Side-chain changes in a nanobody designed against zebrafish Lrrc39

Target, leucine-rich repeat-containing protein 39 from Danio rerio: MTGVTVCCGTVNSIKALWETRIKKTKDDLKKEKEQKDRRAVGRLTGAWEDRIILAKLKEKIVTEEGRVILRIEKEEWKTLPPALVQLSQIQEWQLHRIGLQRIPRFISSFQSLIVLDLSRNSVTEIPKEIGKLTRLRELLLSYNRVSYVPEELGCCENLEKLELAMNRDLDELPTQLSNLKKLSHLDLSMNQFTTIPDCVVNLPSLEWLDMGSNILETLPDNIHRMEKLHTLWLPRNELEYLPDNISRMKSLDTLVLSKNKLRDIPPLMEGMSNLRFVNFRDNPLTYDVTLPDLNEDVEEEENDREMFGREFMNFYIQEARKRGSQNFTSVLNVMLEGVSETA

Starting nanobody: EVQVVESGGGLVQPGGSLRLSCAASGFTFSRYSYAMAWYRQAPGNQHERVAIITSGGSTNYPDSVKGRFTISRDNAKNTGYLQMNSLKSEDTAVYYCAARYWGEGYRYEYDYWGQGTQVTVSS

The two are predicted to dock like this:
């Protein structure tokens, strides 16, 4: 291979030719030569264009509470220009509704990044270069088109918040996500998860999880390994049963299970003393249970259908015990005069 | 209007195989985020989801059929399949195909069910 090699090999000889041809003709035969000539001309005009683009980007920089922020909203930027690397001191990207299609690979140059908020764009991929951002604390990619999360995200050792809600083809996560020892907030809602991934169950610091509006049919039996989880959002799934081990989630404060297919409530949940807010609304529970109304008459029609709160849960469990004892007695033998009201 | 139609059921001996098909019309698998699932219901029992395949191609199976059943889809033909191997008498049921749709904005979830196809495993 001599200096005759192709588009890349003989820049000097091609450069000498392009000065006269670039301005005179458009020719299919010249496309490859024009590409090399355009690189040389593009270097001159690119430097000028980079200055103009950089000036525009500098106008988008704000400083709030000591942080340098790049903020762009409702302005079309399908791609981000390489000139942006000259502003690598930026600590936050807040880029909303700009039609961004890719996170640039040069993201690795932004070693000061703490927050990367690209919510409501058209991002399809998280590049492996994300793993170079060891100071990153928040990655917000809700309302995008991400279908794959790279294993290198597990290298973001300081990540505390990850939001991937409404990435409608997302259905799995890399096992390396469990390496995120500081991750406390995870939003995976509005995706296509059929299970809670093992890597999520193994996150040691997770406090808040939203997996609502997925297609979960079951929860893992080892869900109690999530020892720090205090908030669990699971509305609009296809859960038919809860594992008995859910009662061992000692930190759980808030549990939303509305609009599932639950037929019963595990009786051991009665002992979950830290559970303050629980919602079973719109589930086909086996027993029809209505809390006593101690106040005056209210609109009895729609309000009587609410299935939430700890009071409802405990009352349901108690009623299920009574009726289960009656059903058991009926199945085995109906000789009993009185109905067993306690288990 | 979206419709799904099952076919391929029938009588088979224990240990045998069947392939069920689910033909969809009114939508295109490749243009939308659809999941496809197979359910079964034996007399006196409730529905059981026996397979699901997501738009991204991930699959999930209950332990009762894992290793024996395989779901797939052919987006060019708008058709999903359930390959059932090593059939047992316990697999006797009406099998239903369902398509599930996740639209933007989250609040609009559509389920489309077929009429079912009978699978009988009997010697």
């Amino acid at each position: 291979m001599t200096g005759v090699t192709v588009c890349c090999g003989t820049v000097n000889s091609i450069k000498a030719l392009w000065e006269t041809r670039i301005k005179k003709t458009k020719d299919d035969l010249k496309k490859e030569k024009e590409q090399k000539d355009r690189r040389a001309v593009g270097r001159l005009t690119g430097a000028w264009e980079d200055r103009i683009i950089l000036a525009k980007l500098k106008e988008k920089i704000v400083t709030e509470e000591g942080r340098v922020i790049l903020r762009i909203e409702k302005e079309e930027w399908k791609t981000l220009p390489p000139a942006l690397v000259q502003l690598s001191q930026i600590q936050e990207w807040q880029l909303h509704r700009i039609g961004l299609q890719r996170i640039p690979r040069f993201i690795s140059s932004f070693q000061s990044l703490i927050v990367l908020d690209l919510s409501r764009n058209s991002v399809t991929e998280i590049p492996k270069e994300i793993g170079k951002l060891t100071r990153l604390r928040e990655l917000l990619l809700s309302y995008n088109r991400v279908s794959y999360v790279p294993e290198e995200l597990g290298c973001c050792e300081n990540l505390e918040k990850l939001e991937l809600a409404m990435n409608r083809d997302l259905d799995e996560l890399p096992t390396q996500l469990s390496n995120l020892k500081k991750l406390s907030h995870l939003d995976l809602s509005m995706n296509q998860f059929t299970t809670i991934p093992d890597c999520v169950v193994n996150l040691p610091s997770l406090e808040w999880l939203d997996m609502g509006s997925n297609i979960l049919e079951t929860l893992p039996d080892n869900i109690h390994r999530m020892e720090k989880l205090h908030t669990l959002w699971l509305p609009r799934n296809e859960l038919e049963y809860l594992p008995d081990n859910i009662s061992r989630m000692k930190s759980l404060d808030t549990l939303v299970l509305s609009k599932n297919k639950l037929r019963d409530i595990p009786p051991l949940m009665e002992g979950m003393s830290n559970l303050r807010f629980v919602n079973f609304r719109d589930n086909p529970l086996t027993y029809d249970v209505t809390l006593p109304d101690l106040n005056e008459d209210v609109e009895e029609e729609e309000n009587d259908r609410e299935m939430f709160g700890r009071e409802f849960m405990n009352f349901y469990i108690q009623e299920a015990r009574k009726r289960g004892s009656q059903n058991f007695t009926s199945v085995l033998n109906v000789m009993l005069e009185g109905v067993s009201e306690t288990a | 209007e979206v419709q799904v139609v099952e076919s391929g059921g029938g009588l088979v001996q224990p240990g045998g195989s069947l392939r069920l098909s689910c033909a969809a019309s009114g939508f295109t698998f490749s243009r939308y985020s659809y999941a496809m699932a197979w359910y079964r219901q034996a007399p006196g029992n409730q529905h059981e989801r026996v397979a699901i395949i997501t738009s991204g191609g991930s699959t999930n199976y209950p332990d009762s059929v894992k290793g024996r059943f395989t779901i797939s889809r052919d987006n060019a033909k708008n058709t999903g399949y359930l390959q059932m191997n090593s059939l047992k008498s316990e697999d006797t049921a009406v099998y239903y195909c369902a398509a599930r749709y996740w639209g933007e904005g989250y609040r609009y979830e559509y389920d489309y069910w077929g009429q079912g196809t009978q699978v009988t495993v009997s010697s």

The site lies on target loops, where acidic residues (Asp169, Asp171, Glu217, Glu238) accompany nonpolar ones (Met190, Ile215). The binder's CDR2 hydrogen-bonds to both aspartates, its framework Arg49 pairs with both glutamates, and its CDR3 aromatics cover the nonpolar residues. Numbering is sequential along each chain, not an antibody scheme. All structures and binding outcomes are computed; none is measured experimentally.

1. Y101T and Y108P replace CDR3 tyrosines that have no stable contact with the target. Predicted binding is weaker, and the starting design remains the incumbent. The variant cannot be placed reliably on the target, so contacts offer no explanation.

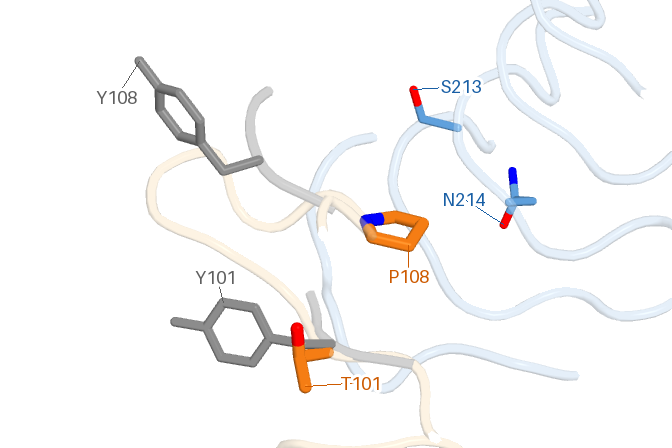
Y101T and Y108P near target Ser213 and Asn214, with the old binder overlaid on the new pose, old side chains gray, new ones orange and target residues blue. These views use one predicted model apiece and draw its polar contacts as dashes; a bond that most other predictions lack is treated as absent in the text.

2. Y108S alone replaces one of those noncontacting tyrosines. The change is predicted to strengthen binding slightly and is kept. Ser108 also lacks lasting contact, so any benefit is probably indirect.

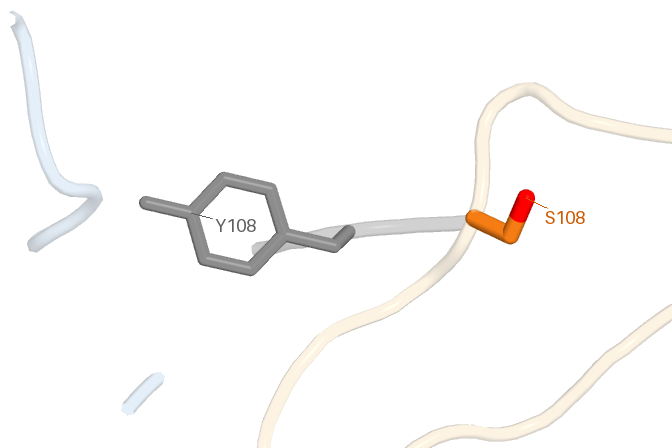
Y108S, with the old binder overlaid and no target residue near enough to draw.

3. S58K replaces a CDR2 serine hydrogen-bonded to target Asp171, while S108P alters the noncontacting CDR3 serine. The variant is expected to be a slightly stronger binder and becomes the incumbent. Lys58 lies against target Asp171 and forms a salt bridge with Glu172; Pro108 gains no contact. Charge pairing may help, although neither change is isolated.

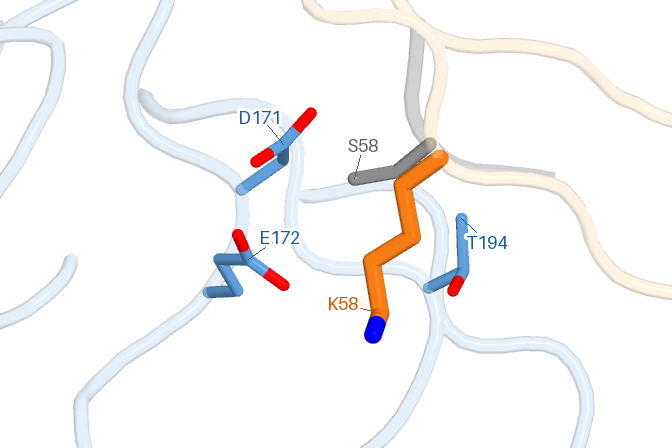
S58K beside target Asp171, Glu172 and Thr194.

4. F27S and T28I alter noncontacting CDR1 residues, and K58S removes the lysine paired with target Glu172. Predicted binding is essentially unchanged, and the incumbent stays. Ser58 regains its hydrogen bond to target Asp171, which may partly offset the lost salt bridge.

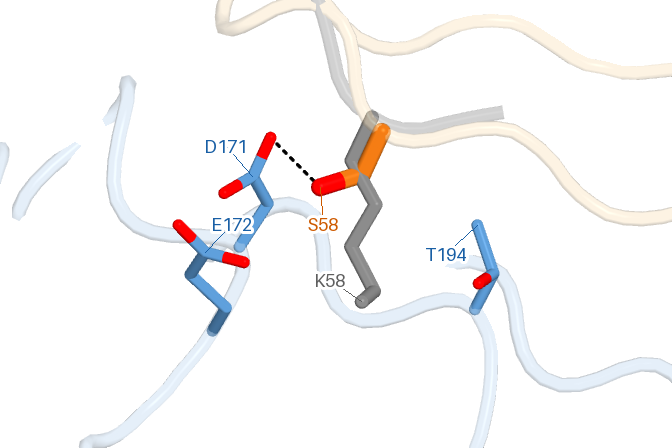
K58S beside target Asp171, Glu172 and Thr194.

5. K58S again removes that lysine, while N60K replaces a CDR2 asparagine resting on target Thr194. The pair is predicted to weaken binding greatly and is dropped. No reliable pose emerges. Since variant 4 tolerates K58S, suspicion falls on Lys60, which may be too long for this position.

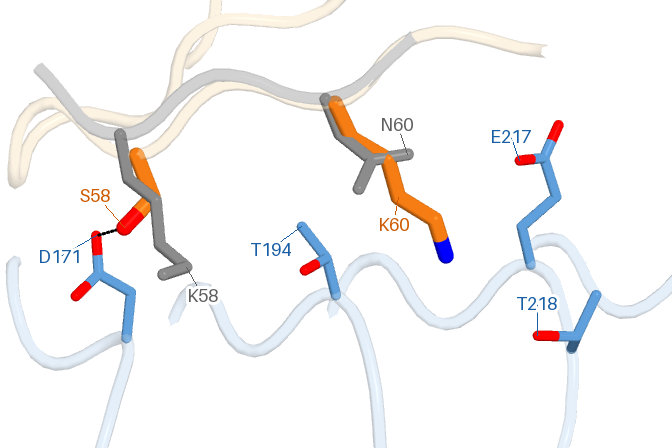
K58S and N60K near target Asp171, Thr194 and Glu217, with the old binder overlaid.

6. G56K replaces a CDR2 glycine that grazes target Asp171, and K58S removes the partner of target Glu172. Predicted binding is stronger, and both changes carry forward. In a shifted pose, Lys56 forms salt bridges with target Asp171 and Glu172, lies against Asp169 and hydrogen-bonds to the Ser147 backbone. Binder Ser58 also bonds to Asp171. A positive charge probably reaches this acidic cluster better from position 56 than from 58.

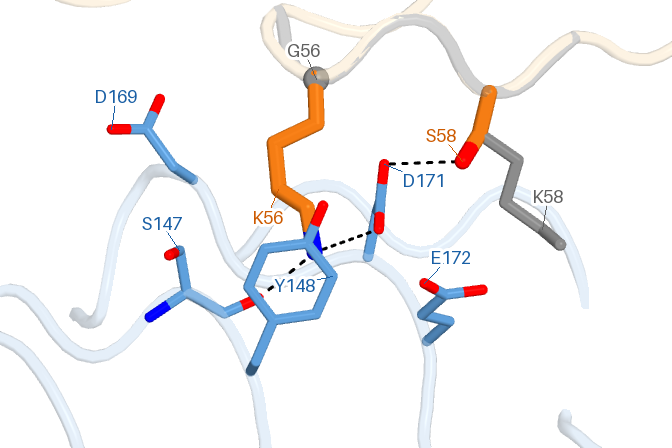
G56K and K58S near target Ser147, Asp169, Asp171 and Glu172, with the old binder overlaid.

7. A35T enlarges a CDR1 alanine at the edge of target Gln192 and Ile215, and K56G withdraws the lysine from the acidic cluster. This variant is expected to be a much weaker binder and is discarded. Its pose is uncertain; lost charge pairing and crowding by threonine are both possible causes.

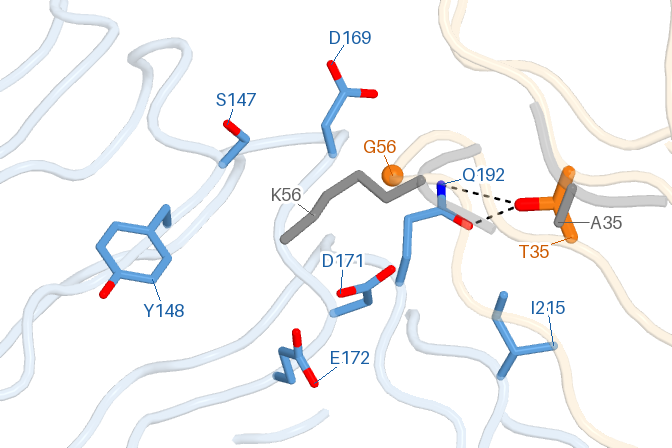
K56G and A35T with target Asp169, Asp171, Glu172, Gln192 and Ile215.

8. K56G removes the same salt bridges, while G103S replaces a CDR3 glycine skimming target Met166 and Arg168. Predicted binding is far weaker, so the incumbent stands. The pose moves, and both new residues make only marginal contact. The missing lysine is a plausible cause.

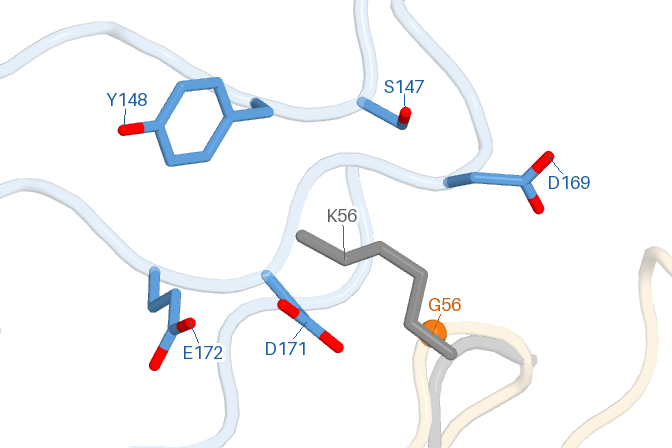
K56G beside target Ser147, Asp169, Asp171 and Glu172.

9. K56G recurs with P62A, at a framework proline without steady target contact. Together they are predicted to weaken binding sharply, and neither is kept. The binder shifts, Gly56 only brushes target Asp171, and Ala62 adds no contact, again implicating the lost lysine.

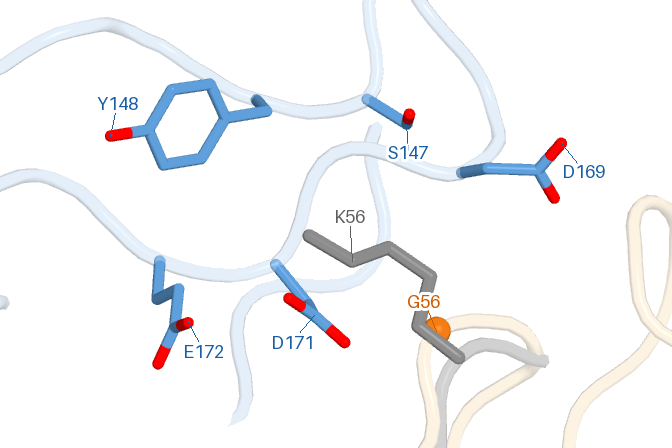
K56G with target Ser147, Tyr148, Asp169, Asp171 and Glu172.

10. K56G is combined with N60T, at the asparagine lying against target Thr194. A much weaker binder is expected, and the incumbent stays. Thr60 hydrogen-bonds to Thr194, but the pose shifts and binder Arg100 and Trp102 lose some packing. The new bond apparently cannot make up for these losses and the lysine's.

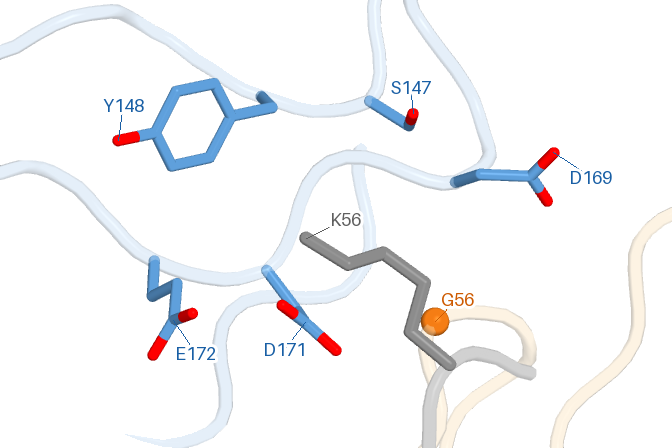
K56G near target Ser147, Asp169, Asp171 and Glu172.

11. Y32G removes a noncontacting CDR1 tyrosine, and G105Y replaces a CDR3 glycine that grazes target Met166. The pair is predicted to strengthen binding and is adopted. Neither new residue holds a target contact, but binder Trp102 gains a hydrogen bond to the target's Asn191 backbone. Altered loop shape may be responsible, though neither change can be credited alone.

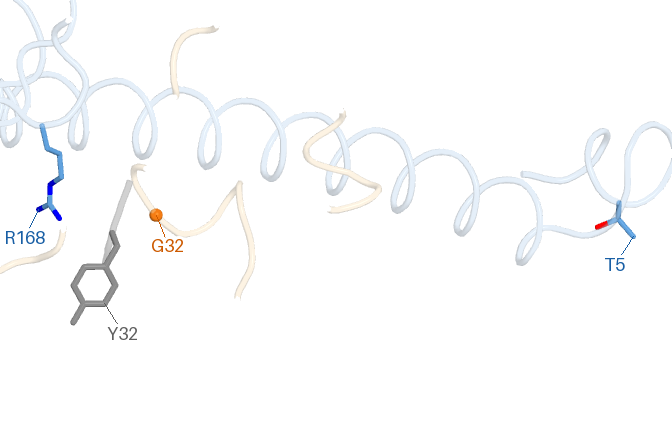
Y32G near target Thr5 and Arg168.

12. G32Y and Y105G revert those noncontacting positions, while K56S shortens the lysine in the acidic cluster. Predicted binding is much weaker, and the variant is set aside. In a shifted pose, Ser56 hydrogen-bonds to target Asp171, and binder Trp102 loses its new bond. Serine seems a poor substitute for a charge, although the reversions probably contribute.

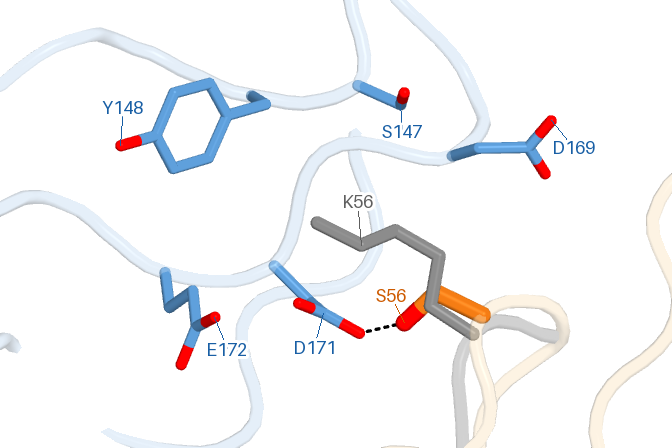
K56S beside target Ser147, Asp169, Asp171 and Glu172.

13. G32Y and Y105S alter the same noncontacting positions, and K56G removes the salt-bridging lysine. The variant is expected to be a far weaker binder and is not retained. Gly56 and Ser105 scarcely reach the target, and binder Trp102 again loses its bond to target Asn191. Lost charge pairing likely explains part of the decline.

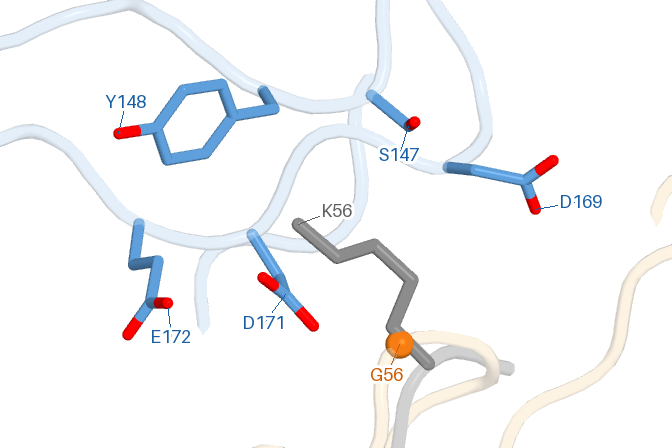
K56G alongside target Ser147, Asp169, Asp171 and Glu172.

14. G103L enlarges the CDR3 glycine skimming target Met166 and Arg168. The change is predicted to weaken binding, so glycine stays. Leucine adds no real packing, and despite some gains elsewhere, binder Ser33 and Trp102 lose hydrogen bonds to target Asp169 and Asn191, respectively. A side chain here may disturb the neighboring loops.

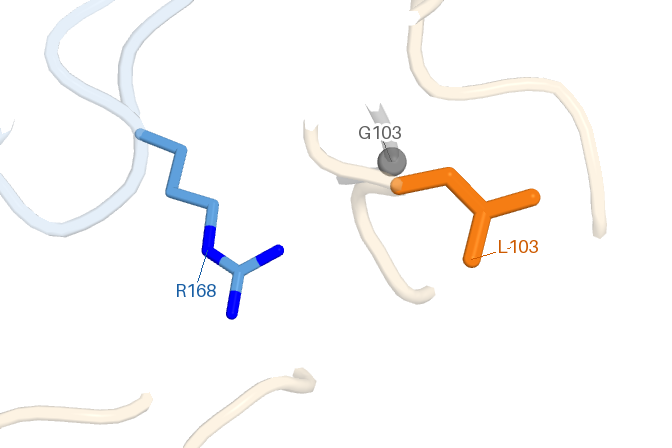
G103L beside target Arg168.

15. P62K replaces the framework proline, now brushing target Glu217. Y106G removes a CDR3 tyrosine that covers target Met190 and hydrogen-bonds to Ser213. Predicted binding is about the same, leaving the incumbent in place. Lys62 forms salt bridges with target Glu217 and Glu240, whereas Gly106 makes little contact, so a gain and a loss may cancel.

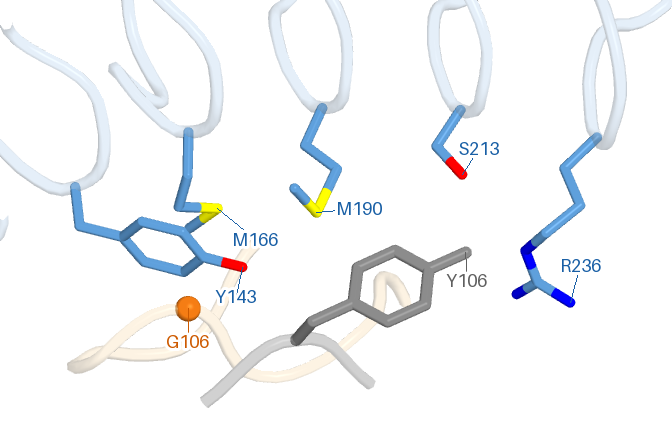
Y106G among target Tyr143, Met166, Met190 and Ser213.

16. P62K alone replaces the proline beside target Glu217. The variant is expected to be a slightly stronger binder and becomes the incumbent. Lys62 again pairs with target Glu217 and Glu240, a likely source of the gain. Comparison with variant 15 suggests that binder Tyr106 contributes modestly.

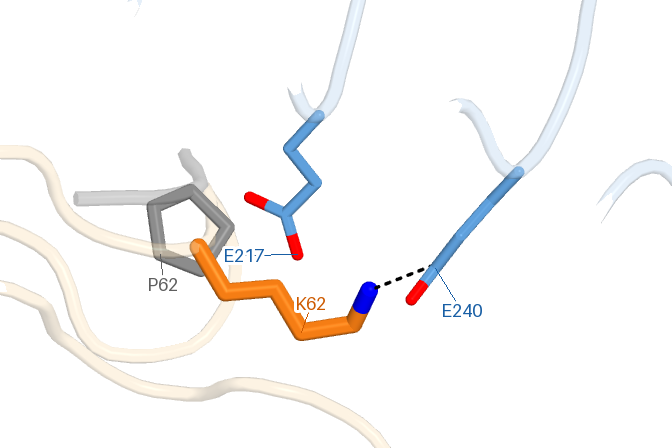
P62K beside target Glu217 and Glu240.

17. R107W replaces a CDR3 arginine that currently has no stable target contact. Predicted binding hardly changes, and arginine is retained. Trp107 settles against target Met166, Met190 and Ser213, while binder Arg100 loses its packing with target Ile215. The contacts do not clearly explain why the added packing brings no gain.

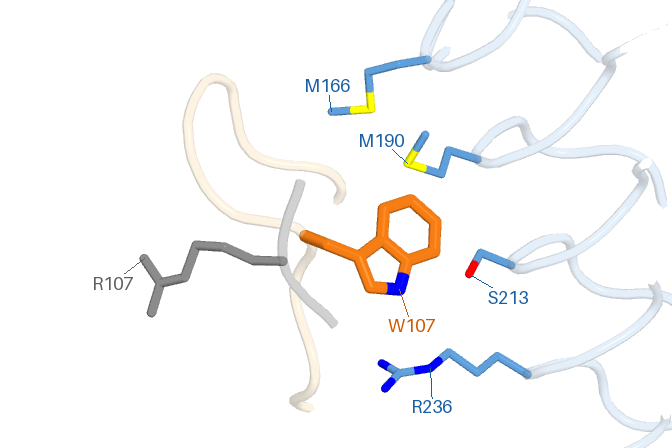
R107W among target Met166, Met190, Ser213 and Arg236.

18. R100Y replaces a CDR3 arginine that rests on target Ile215 and forms a salt bridge with Glu238. The change is predicted to strengthen binding and is kept. Tyr100 lies against both residues, and CDR1 gains hydrogen bonds to target Arg168 and Gln192, although binder Tyr39 and Arg49 lose their bonds to Glu238. The ring may fit this partly nonpolar surface better than a flexible, charged chain.

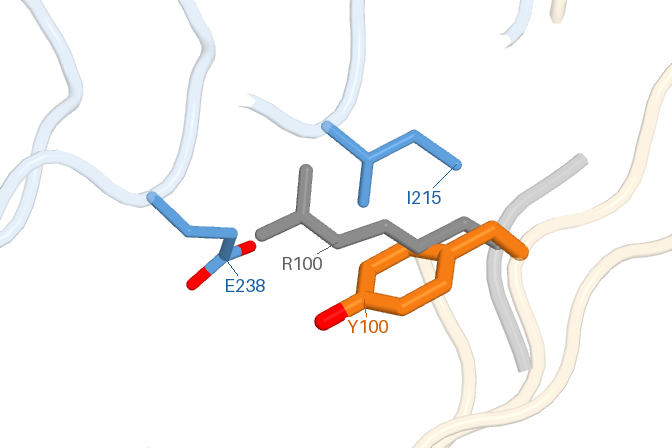
R100Y beside target Ile215 and Glu238, with the old binder overlaid.

Variant 18 is the best overall, carrying Y32G, G56K, P62K, R100Y, G105Y and Y108P, and is expected to be a much stronger binder than the starting design. Its sequence is: EVQVVESGGGLVQPGGSLRLSCAASGFTFSRGSYAMAWYRQAPGNQHERVAIITSKGSTNYKDSVKGRFTISRDNAKNTGYLQMNSLKSEDTAVYYCAAYYWGEYYRPEYDYWGQGTQVTVSS

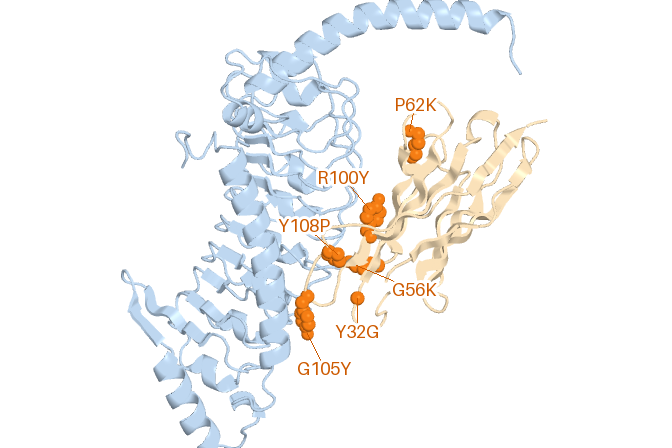
The final complex, with the target pale blue, the binder pale orange and side chains that differ from the start as orange spheres.

The predictions chiefly favor lysine at binder position 56, facing the target's acidic cluster around Asp171. Every variant that removes it has far weaker predicted binding, although each carries other changes. Small hydroxyl side chains at binder positions 33, 54, 55 and 58 supply hydrogen bonds to target Asp169, Asp171 and Gln192. Binder Ile52, Tyr100 and Trp102 provide nonpolar and aromatic cover for target Ile215, while binder Arg49 pairs with target Glu217. The predictions also favor Gly32 with Tyr105 in the binder and, slightly, Lys62, whose salt bridges do not persist in the final model. They disfavor leucine at binder position 103 and, less certainly, lysine at 60 and threonine at 101. Extra contacts alone, as with tryptophan at 107, need not strengthen predicted binding.